Antibody Fv variants against a phage tail tube assembly chaperone

The target was the phage tail tube assembly chaperone from Oenococcus oeni.

Target sequence: MKILVKEFQEKPFEVPSSNRNVKKSLKIQISMNEADDIKDKSPLEIFKIRESNLDEMKIFIVETLRLNPKQIEKYDDLDVYSQIPSIAGHISGRLLGVPEDVFQKSVEEADKAKK

Starting Fv, numbered sequentially along each chain: VH: EVQLVESGGGLVQPGGSLRLSCAASGFDFSSSSMNWVRQAPGKGLEWVGEIYPKFFDGTTHYAESVKGRFTISRDDSKNSLYLQMNSLKTEDTAVYYCARARLLFLLQGPIPVFKNPWGQGTTVTVSS VL: DIVMTQTPLSLSVTPGQPASISCKSSQSLEILDVYTALNWVLQKPGQSPQRLIYEASKRASGVPDRFSGSGSGTDFTLKISRVEAEDVGVYYCMQSKNLITFGQGTKLEIK

This is the structural model for those sequences.
């Protein structure tokens, strides 16, 4: 399937809808969804959970898009609180069957809620 | 902190109607799937139904026991979930809880992941 | 509908002793061998329900480590290694693979 991630290149990435990529996509959605379950955890535990999620998102994005070293340099300059979660959510959602327009609507609704 | 507060419960006669509300705060309501769960006196938990986020067209699903009589709706501008109950029966007597879920997106359709806390509940009594 | 069957329906335990609750589903709750759509919910007397275990074996935030979940496919178990007085209540298994259904509940009491 074709997924455009402008942060890395102008042309869409060709991403196989393989069983491996679909399973990786579900795993990253689970990891991202659980990052806010931090009640009764120490600051050190919270830091470890968030660091692990960031590492998992990097592995997912780099491997799934098959980023080259120059694109990985661009990755390392991206915002870890907004851009990286948005990219991971976009790729995983598309591979799990979320249409592009539904993804864009969910981003619009999240932006409106912040206002 | 996450809060869910149900209201609108009361005494109603069979065949009557009642509208429950759930006021939400402390989380992204517009991106959450919302659920109603009930518990009849001395009985176990029974799922009533769900409503998806509006970016999934606000799709609803209901337990067979309430289908056609109950309608779930949401108002994202008010962070509020509603349950319209029509044609009430004595077996609808229960404490009604609201709960939030996050959707995992799958090819077969979304899968809800329930989150704590649940609401404290509101009591509906359907009696002559 | 996926039917959830719990055993036992009632359990009376001496404090400090272990407890075990079984839950069986009419269909597999596994999704892509990555996600298990099985949860355990506790309702303490006079309180609203709370999720204890998700994904069959993962403890929700704030749940003591004496609670453990195990199992896969259609067979699941909740264990309490040492029951305490505060553990009294009704325990439900709940599936979220296809809509939502609960088991009948298991009432835990202290002897």
């Amino acid at each position: 399937m074709k997924i455009l991630v402008k942060e890395f290149q102008e042309k869409p990435f060709e991403v196989p809808s393989s069983n491996r990529n679909v399973k990786k996509s579900l795993k990253i959605q689970i990891s991202m969804n659980e990052a806010d379950d931090i009640k009764d955890k120490s600051p050190l535990e919270i830091f470890k959970i968030r660091e692990s999620n960031l590492d998992e998102m990097k592995i997912f994005i780099v491997e799934t898009l098959r980023l080259n070293p120059k694109q990985i340099e661009k990755y390392d300059d991206l915002d870890v609180y907004s851009q990286i979660p948005s990219i991971a959510g976009h790729i995983s959602g598309r591979l799990l069957g979320v249409p592009e327009d539904v993804f864009q609507k969910s981003v619009e609704e999240a932006d409106k809620a912040k206002k | 902190e996450v809060q869910l507060v149900e209201s609108g419960g009361g005494l109603v006669q069979p065949g009557g109607s009642l509208r429950l509300s759930c006021a939400a705060s402390g989380f992204d309501f517009s991106s959450s799937s919302m659920n109603w769960v009930r518990q009849a006196p001395g009985k176990g938990l029974e799922w009533v139904g769900e409503i998806y986020p509006k970016f999934f067209d606000g799709t609803t699903h209901y337990a067979e026991s309430v289908k056609g009589r109950f309608t779930i709706s949401r108002d994202d501008s008010k962070n509020s979930l509603y349950l319209q109950m029509n044609s009430l029966k004595t077996e609808d007597t229960a404490v009604y809880y609201c709960a939030r879920a996050r959707l995992l997106f799958l090819l077969q359709g979304p899968i809800p992941v329930f989150k704590n806390p649940w609401g404290q509940g509101t009591t509906v009594t359907v009696s002559s | 509908d996926i039917v959830m069957t719990q055993t036992p329906l009632s359990l009376s335990v001496t404090p400090g002793q272990p407890a075990s609750i079984s839950c069986k589903s009419s269909q597999s709750l596994e999704i892509l061998d990555v996600y298990t759509a099985l949860n355990w919910v506790l309702q303490k007397p006079g309180q609203s329900p709370q999720r204890l275990i998700y994904e069959a074996s993962k403890r929700a935030s704030g749940v003591p480590d004496r609670f453990s979940g195990s199992g896969s496919g259609t067979d699941f178990t909740l264990k309490i290694s040492r029951v305490e007085a505060e553990d009294v209540g009704v325990y439900y298994c709940m599936q979220s693979k296809n809509l939502i259904t609960f088991g009948q509940g298991t009432k835990l009491e202290i002897k």

The structures and all effects on binding were computed predictions, not measurements.

The first trial changed heavy-chain leucine 107 to isoleucine in CDR-H3 and light-chain valine 34 to leucine in CDR-L1, and the variant was predicted to bind worse than the start. Neither design could be placed reliably on the target, so no contacts explained the result. The start remained the running best.

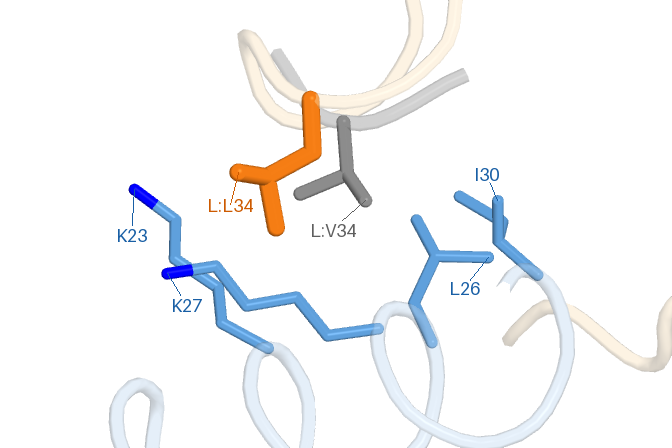
Light-chain valine 34 to leucine, with the old side chain gray, the new one orange, and target Lys23, Leu26, Lys27 and Ile30 blue. Dashes in these pictures mark polar contacts in a single prediction; the discussion ignores those that don't recur across predictions.

Next, heavy-chain phenylalanine 105 to proline, in CDR-H3, was predicted to be highly advantageous. The Fv now took up a defined position, with Pro105 against Gln29 on a target helix. Proline is compact and restricts the backbone, so it may have favored a loop shape that fitted this surface. The variant became the running best.

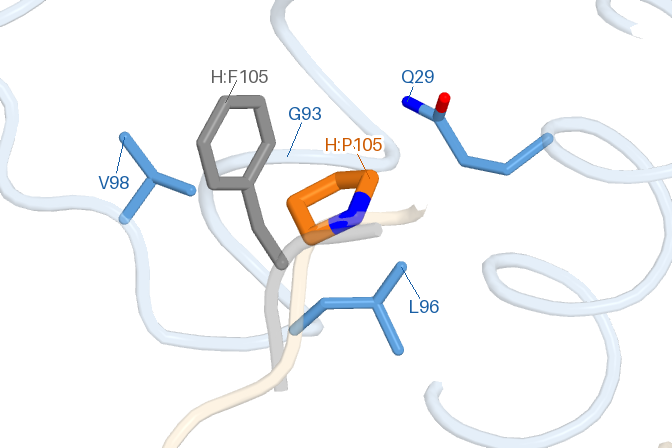
Heavy-chain phenylalanine 105 to proline, with target Gln29, Gly93, Leu96 and Val98.

Changing heavy-chain leucine 104 to asparagine and leucine 107 to arginine, on either side of that proline, was computed to be very unfavorable. In the running best, Leu104 lay against target Leu26, Gln29 and Ile30, while Leu107 touched target Gly97 and made a main-chain hydrogen bond to the backbone of target Leu96. The variant no longer had a well-defined placement. Polar side chains probably suited these largely nonpolar surfaces poorly, though the trial did not separate the two changes.

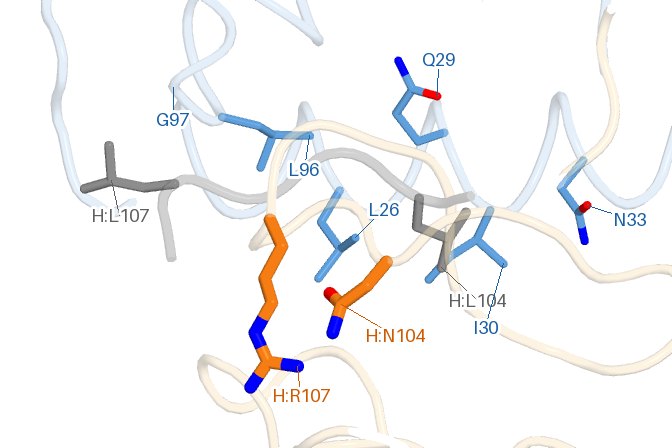
Heavy-chain leucine 104 to asparagine and leucine 107 to arginine, overlaid on the earlier design's pose, with target Leu26, Gln29, Ile30, Asn33, Leu96 and Gly97.

The fourth trial combined heavy-chain asparagine 116 to aspartate in CDR-H3 with light-chain glutamate 55 to phenylalanine in CDR-L2, and was predicted to be harmful. Asn116 had grazed target Lys39, whereas the aspartate made no lasting contact. Glu55 had sat near the like-charged target Glu34, and the phenylalanine instead packed against target Ile30. That exchange looked attractive locally, but heavy-chain Leu104 lost its own contact with Ile30, so the ring may have competed for an occupied surface. Neither change was kept.

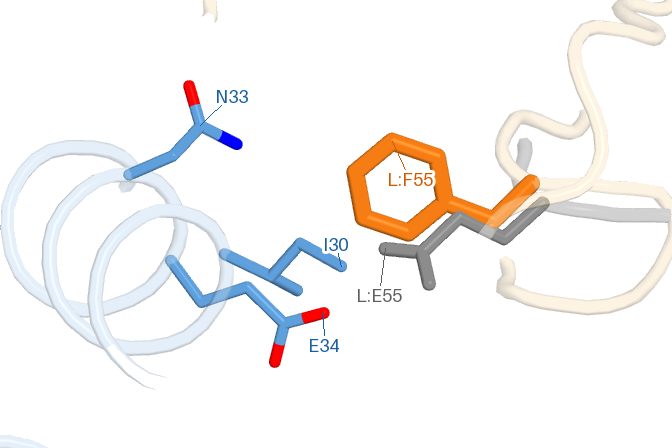
Light-chain glutamate 55 to phenylalanine, with target Ile30, Asn33 and Glu34.

With heavy-chain arginine 102 changed to asparagine in CDR-H3 and light-chain isoleucine 100 to valine in CDR-L3, the Fv was predicted to bind better. Arg102 had rested against target Asn33 and Asp36, forming a salt bridge with the latter, and the shorter asparagine hydrogen-bonded to Asn33 instead. A well-placed amide can be worth more than a salt bridge that ties down a long, flexible side chain, which may have applied here. Light-chain residue 100 had no persistent target contact in either form, although an indirect contribution remained possible. Both changes entered the running best.

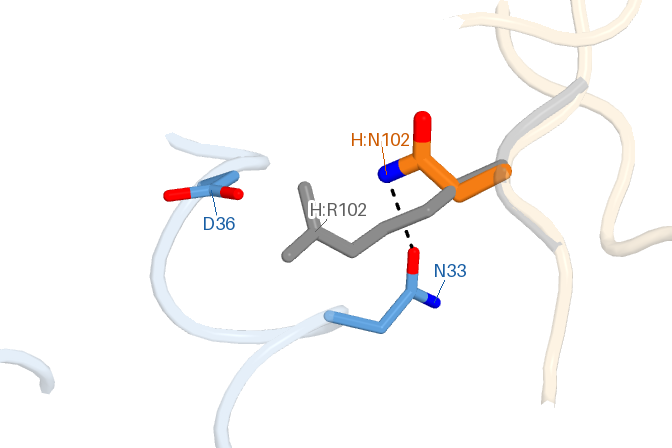
Heavy-chain arginine 102 to asparagine, with target Asn33 and Asp36.

Heavy-chain phenylalanine 55 to arginine in CDR-H2, together with light-chain lysine 58 to histidine in CDR-L2, was predicted to be severely damaging. Phe55 had covered a mostly hydrophobic patch of target Val98, Val102, Phe103 and Ser106, where arginine only brushed Val102 and Ser106. Lys58 had formed a salt bridge with target Glu34, which the shorter, largely neutral histidine did not maintain. Either loss could have accounted for much of the drop, and the pair was set aside.

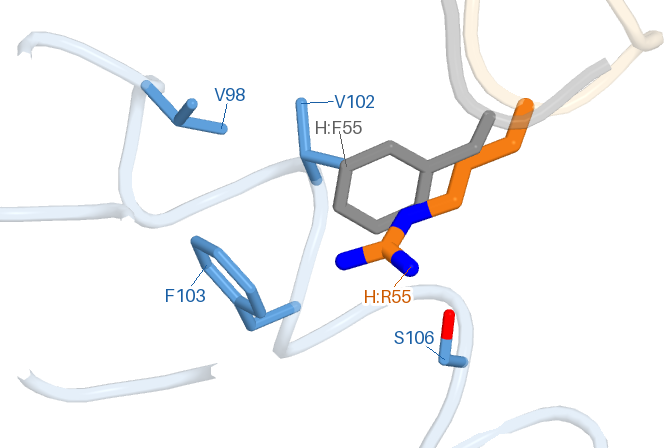
Heavy-chain phenylalanine 55 to arginine, with target Val98, Val102, Phe103 and Ser106.

The seventh trial, heavy-chain leucine 104 to phenylalanine alone, was computed to be unfavorable. The ring kept the leucine's contacts with target Leu26, Gln29 and Ile30 and added Asn33, while heavy-chain Pro105 gained target Val98. The contacts therefore did not explain the result. Perhaps the bulkier, flat side chain matched the helix less well, and leucine stayed.

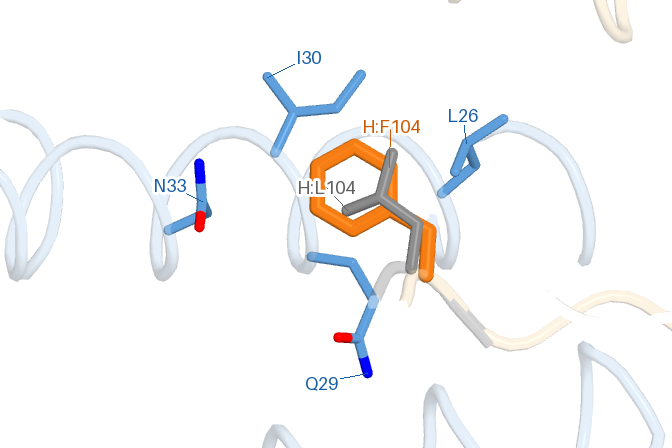
Heavy-chain leucine 104 to phenylalanine, with target Leu26, Gln29, Ile30 and Asn33.

Further along CDR-H3, heavy-chain valine 113 to glutamine gave a variant predicted to bind worse. Valine had only skimmed target Asn33, and glutamine made a hydrogen bond to it. However, heavy-chain Asn102 and Lys115 each lost a hydrogen bond to that same residue. An amide can serve only so many partners, and the newcomer seemed to have displaced a better arrangement. Valine was retained.

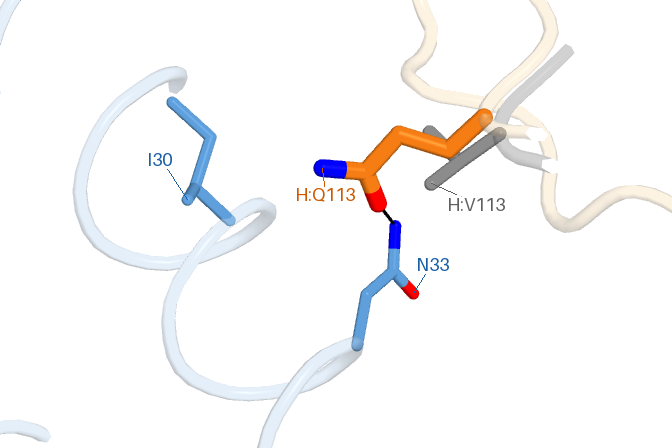
Heavy-chain valine 113 to glutamine, with target Ile30 and Asn33.

At the end of the same loop, heavy-chain proline 117 to alanine was predicted to be tolerated, leaving binding about the same. A glancing contact with target Lys39 disappeared. Elsewhere, heavy-chain Pro105 picked up target Leu96 and Val98, and heavy-chain Leu107 lost target Gly97. These shifts apparently balanced out or mattered little, and the running best kept its proline.

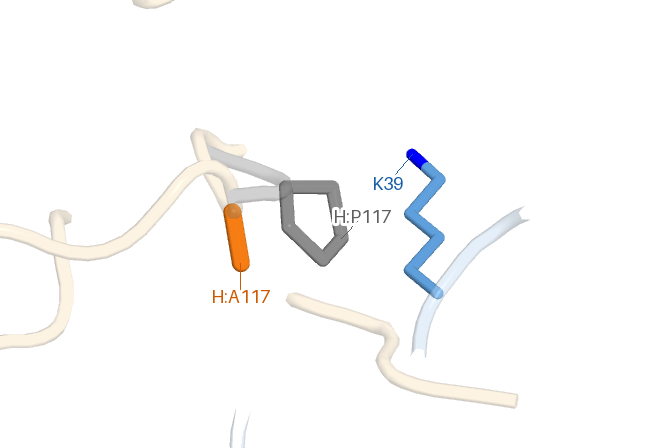
Heavy-chain proline 117 to alanine, with target Lys39.

The tenth trial changed heavy-chain leucine 107 to proline and glutamine 108 to aspartate, and was computed to be favorable. Leucine's backbone hydrogen bond to target Leu96 and its contact with Gly97 gave way to direct packing of the proline on Leu96, which heavy-chain Pro105 now touched as well. Residue 108 made no sustained target contact before or after. A stiffer loop may have settled better against Leu96, but the aspartate could also have contributed through charge or loop shape. Both changes were carried forward in the running best.

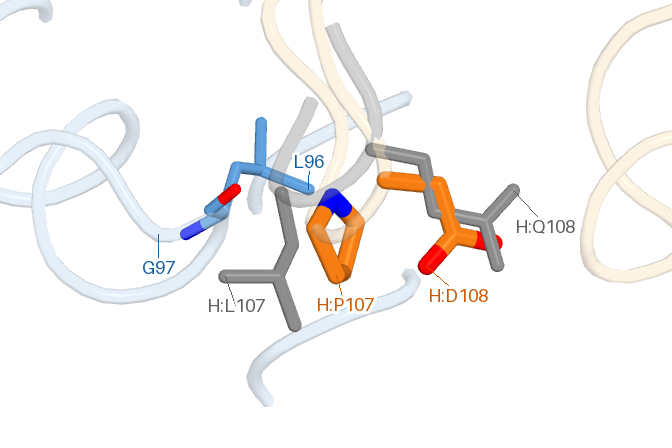
Heavy-chain leucine 107 to proline and glutamine 108 to aspartate, with target Leu96 and Gly97.

Returning heavy-chain proline 105 to phenylalanine while changing light-chain valine 34 to isoleucine was predicted to be very harmful. Isoleucine met the same target residues as valine, namely Lys23, Leu26 and Lys27. Pro105 had spanned target Gln29, Leu96 and Val98, and phenylalanine kept only the latter two. Heavy-chain Pro107 also lost target Leu96, and heavy-chain Phe55 lost target Val98 and Phe103. New contacts, from heavy-chain Phe55 and Phe56 to target Lys105 and Val102 respectively and from light-chain Ser61 to the backbone of target Asp37, evidently did not compensate. Read alongside the second trial, this suggested that the large ring disturbed the seating of its neighbors. The running best was unchanged.

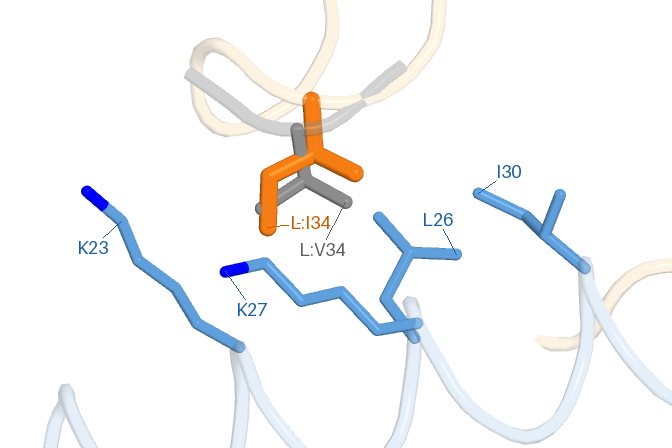
Light-chain valine 34 to isoleucine, with target Lys23, Leu26, Lys27 and Ile30.

Light-chain valine 34 to isoleucine was then paired with heavy-chain leucine 106 to glycine in CDR-H3, and this variant was predicted to bind worse than the running best. Isoleucine again preserved valine's contacts. Leu106 had leaned on target Leu26, whereas glycine only just reached target Leu96. Heavy-chain Leu104 traded target Ile30 for Asn33, and heavy-chain Pro107 came off Leu96. Light-chain Asp33 lost its salt bridge to target Lys23, although light-chain Leu32 gained packing there. Glycine plausibly removed a hydrophobic anchor and loosened the loop, but the isoleucine was never tested alone. Neither was adopted.

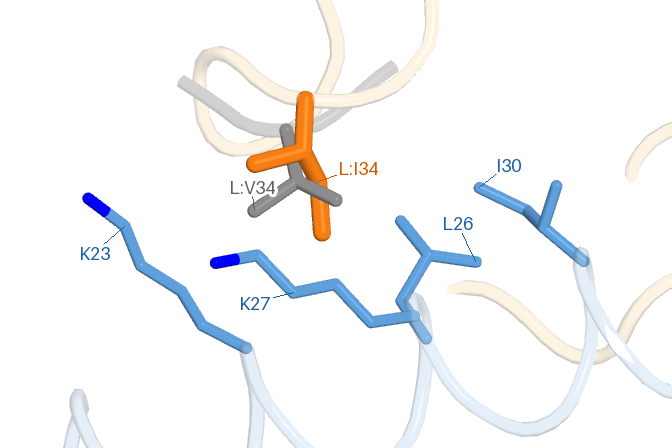
Light-chain valine 34 to isoleucine, beside target Lys23, Leu26, Lys27 and Ile30.

Heavy-chain proline 107 back to leucine, with light-chain tyrosine 35 to phenylalanine in CDR-L1, was predicted to be damaging. Leucine regained the backbone hydrogen bond to target Leu96 and also packed against it, and light-chain residue 35 touched target Ile30 with or without its hydroxyl. The losses lay elsewhere, as heavy-chain Leu106 left target Leu26 and the salt bridge from light-chain Asp33 to target Lys23 broke. Proline may thus have mattered for positioning its neighbors, though a role for the hydroxyl could not be excluded. The running best stood.

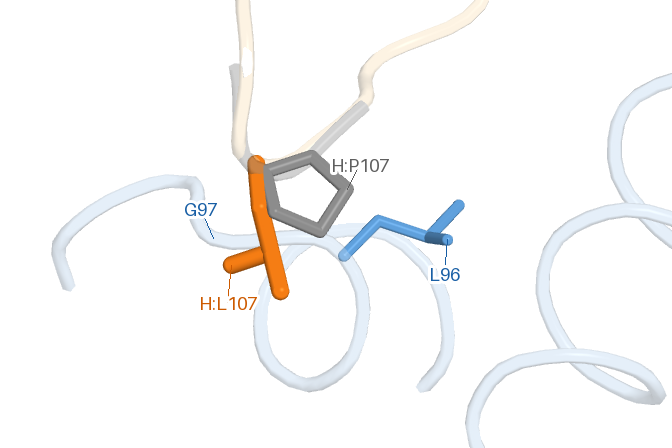
Heavy-chain proline 107 to leucine, with target Leu96 and Gly97.

The fourteenth trial changed heavy-chain leucine 104 to proline and light-chain valine 34 to tryptophan, and was computed to be strongly unfavorable. In the running best, Leu104 sat on target Gln29 and Ile30, and Val34 on target Lys23, Leu26 and Lys27. The variant could not be positioned with any certainty, so its contacts were unknown. Proline may have distorted the loop, or tryptophan may have been too large to lie against the helix. Both were dropped.

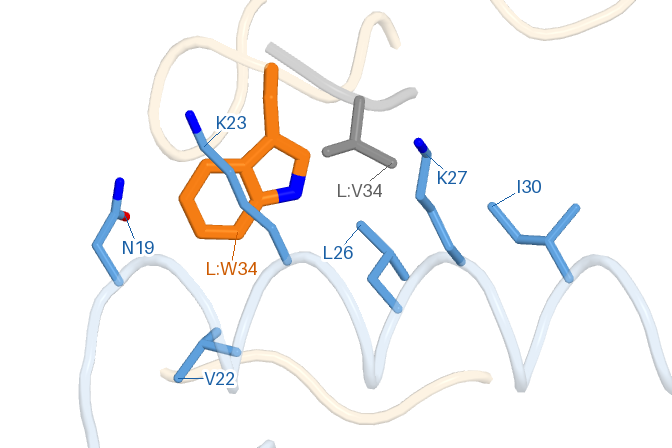
Light-chain valine 34 to tryptophan, with target Asn19, Val22, Lys23, Leu26, Lys27 and Ile30.

A variant with heavy-chain proline 107 changed to methionine and light-chain glutamate 55 to tyrosine was predicted to bind far worse. Methionine made the backbone hydrogen bond to target Leu96 but lacked proline's packing there. Tyrosine removed the like-charge pairing with target Glu34, yet made only marginal contact with target Ile30. The contacts did not fully explain so large a drop. As before, neither restoring that hydrogen bond nor relieving that repulsion guaranteed a predicted gain.

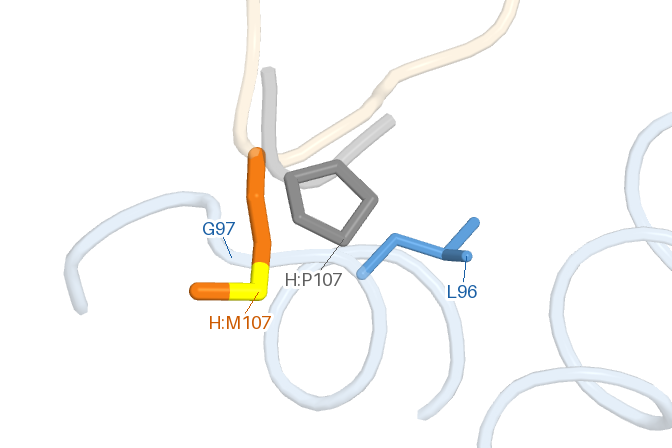
Heavy-chain proline 107 to methionine, with target Leu96 and Gly97.

The best design overall came from the tenth trial and was predicted to bind far better than the start, with a confidently modelled interface. It carried heavy-chain Asn102, Pro105, Pro107 and Asp108, and light-chain Val100.

Final sequence: VH: EVQLVESGGGLVQPGGSLRLSCAASGFDFSSSSMNWVRQAPGKGLEWVGEIYPKFFDGTTHYAESVKGRFTISRDDSKNSLYLQMNSLKTEDTAVYYCARANLLPLPDGPIPVFKNPWGQGTTVTVSS VL: DIVMTQTPLSLSVTPGQPASISCKSSQSLEILDVYTALNWVLQKPGQSPQRLIYEASKRASGVPDRFSGSGSGTDFTLKISRVEAEDVGVYYCMQSKNLVTFGQGTKLEIK

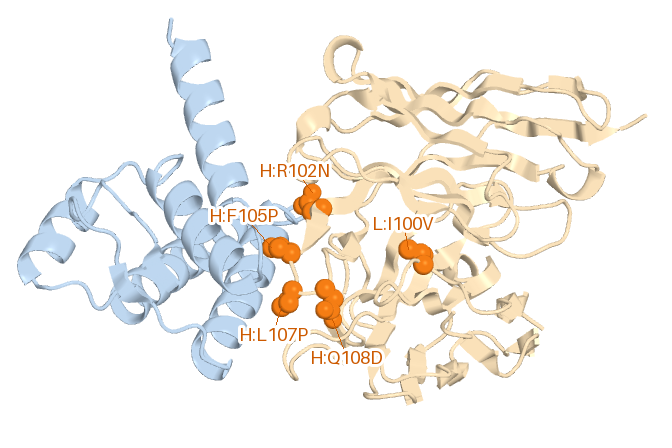
The whole final complex, with the target pale blue, the binder pale orange and the side chains that differ from the start as orange spheres.

The predictions favored a compact, nonpolar stretch of CDR-H3 lying between the target helix bearing Leu26, Gln29 and Ile30 and the patch around target Leu96 and Val98. On the heavy chain, single changes supported proline at 105 and leucine at 104 over phenylalanine, while paired changes pointed to leucine at 106, proline at 107 and phenylalanine at 55, the last over target Val98, Val102 and Phe103. Target Asn33 was best served by hydrogen bonds from heavy-chain Asn102 and Lys115, with valine at 113 staying out of their way. On the light chain, the favored design kept the small Val34 and the aromatic Tyr35 against the helix, with salt bridges from Asp33, Arg51 and Lys58 to target Lys23, Asp37 and Glu34 respectively.

The predictions went against a competing partner for target Asn33 and, in paired changes, against polar residues on the hydrophobic patches, glycine at heavy-chain 106, larger side chains at light-chain 34 and aromatic rings at light-chain 55. An added contact was generally not predicted to help when it cost neighboring residues their own.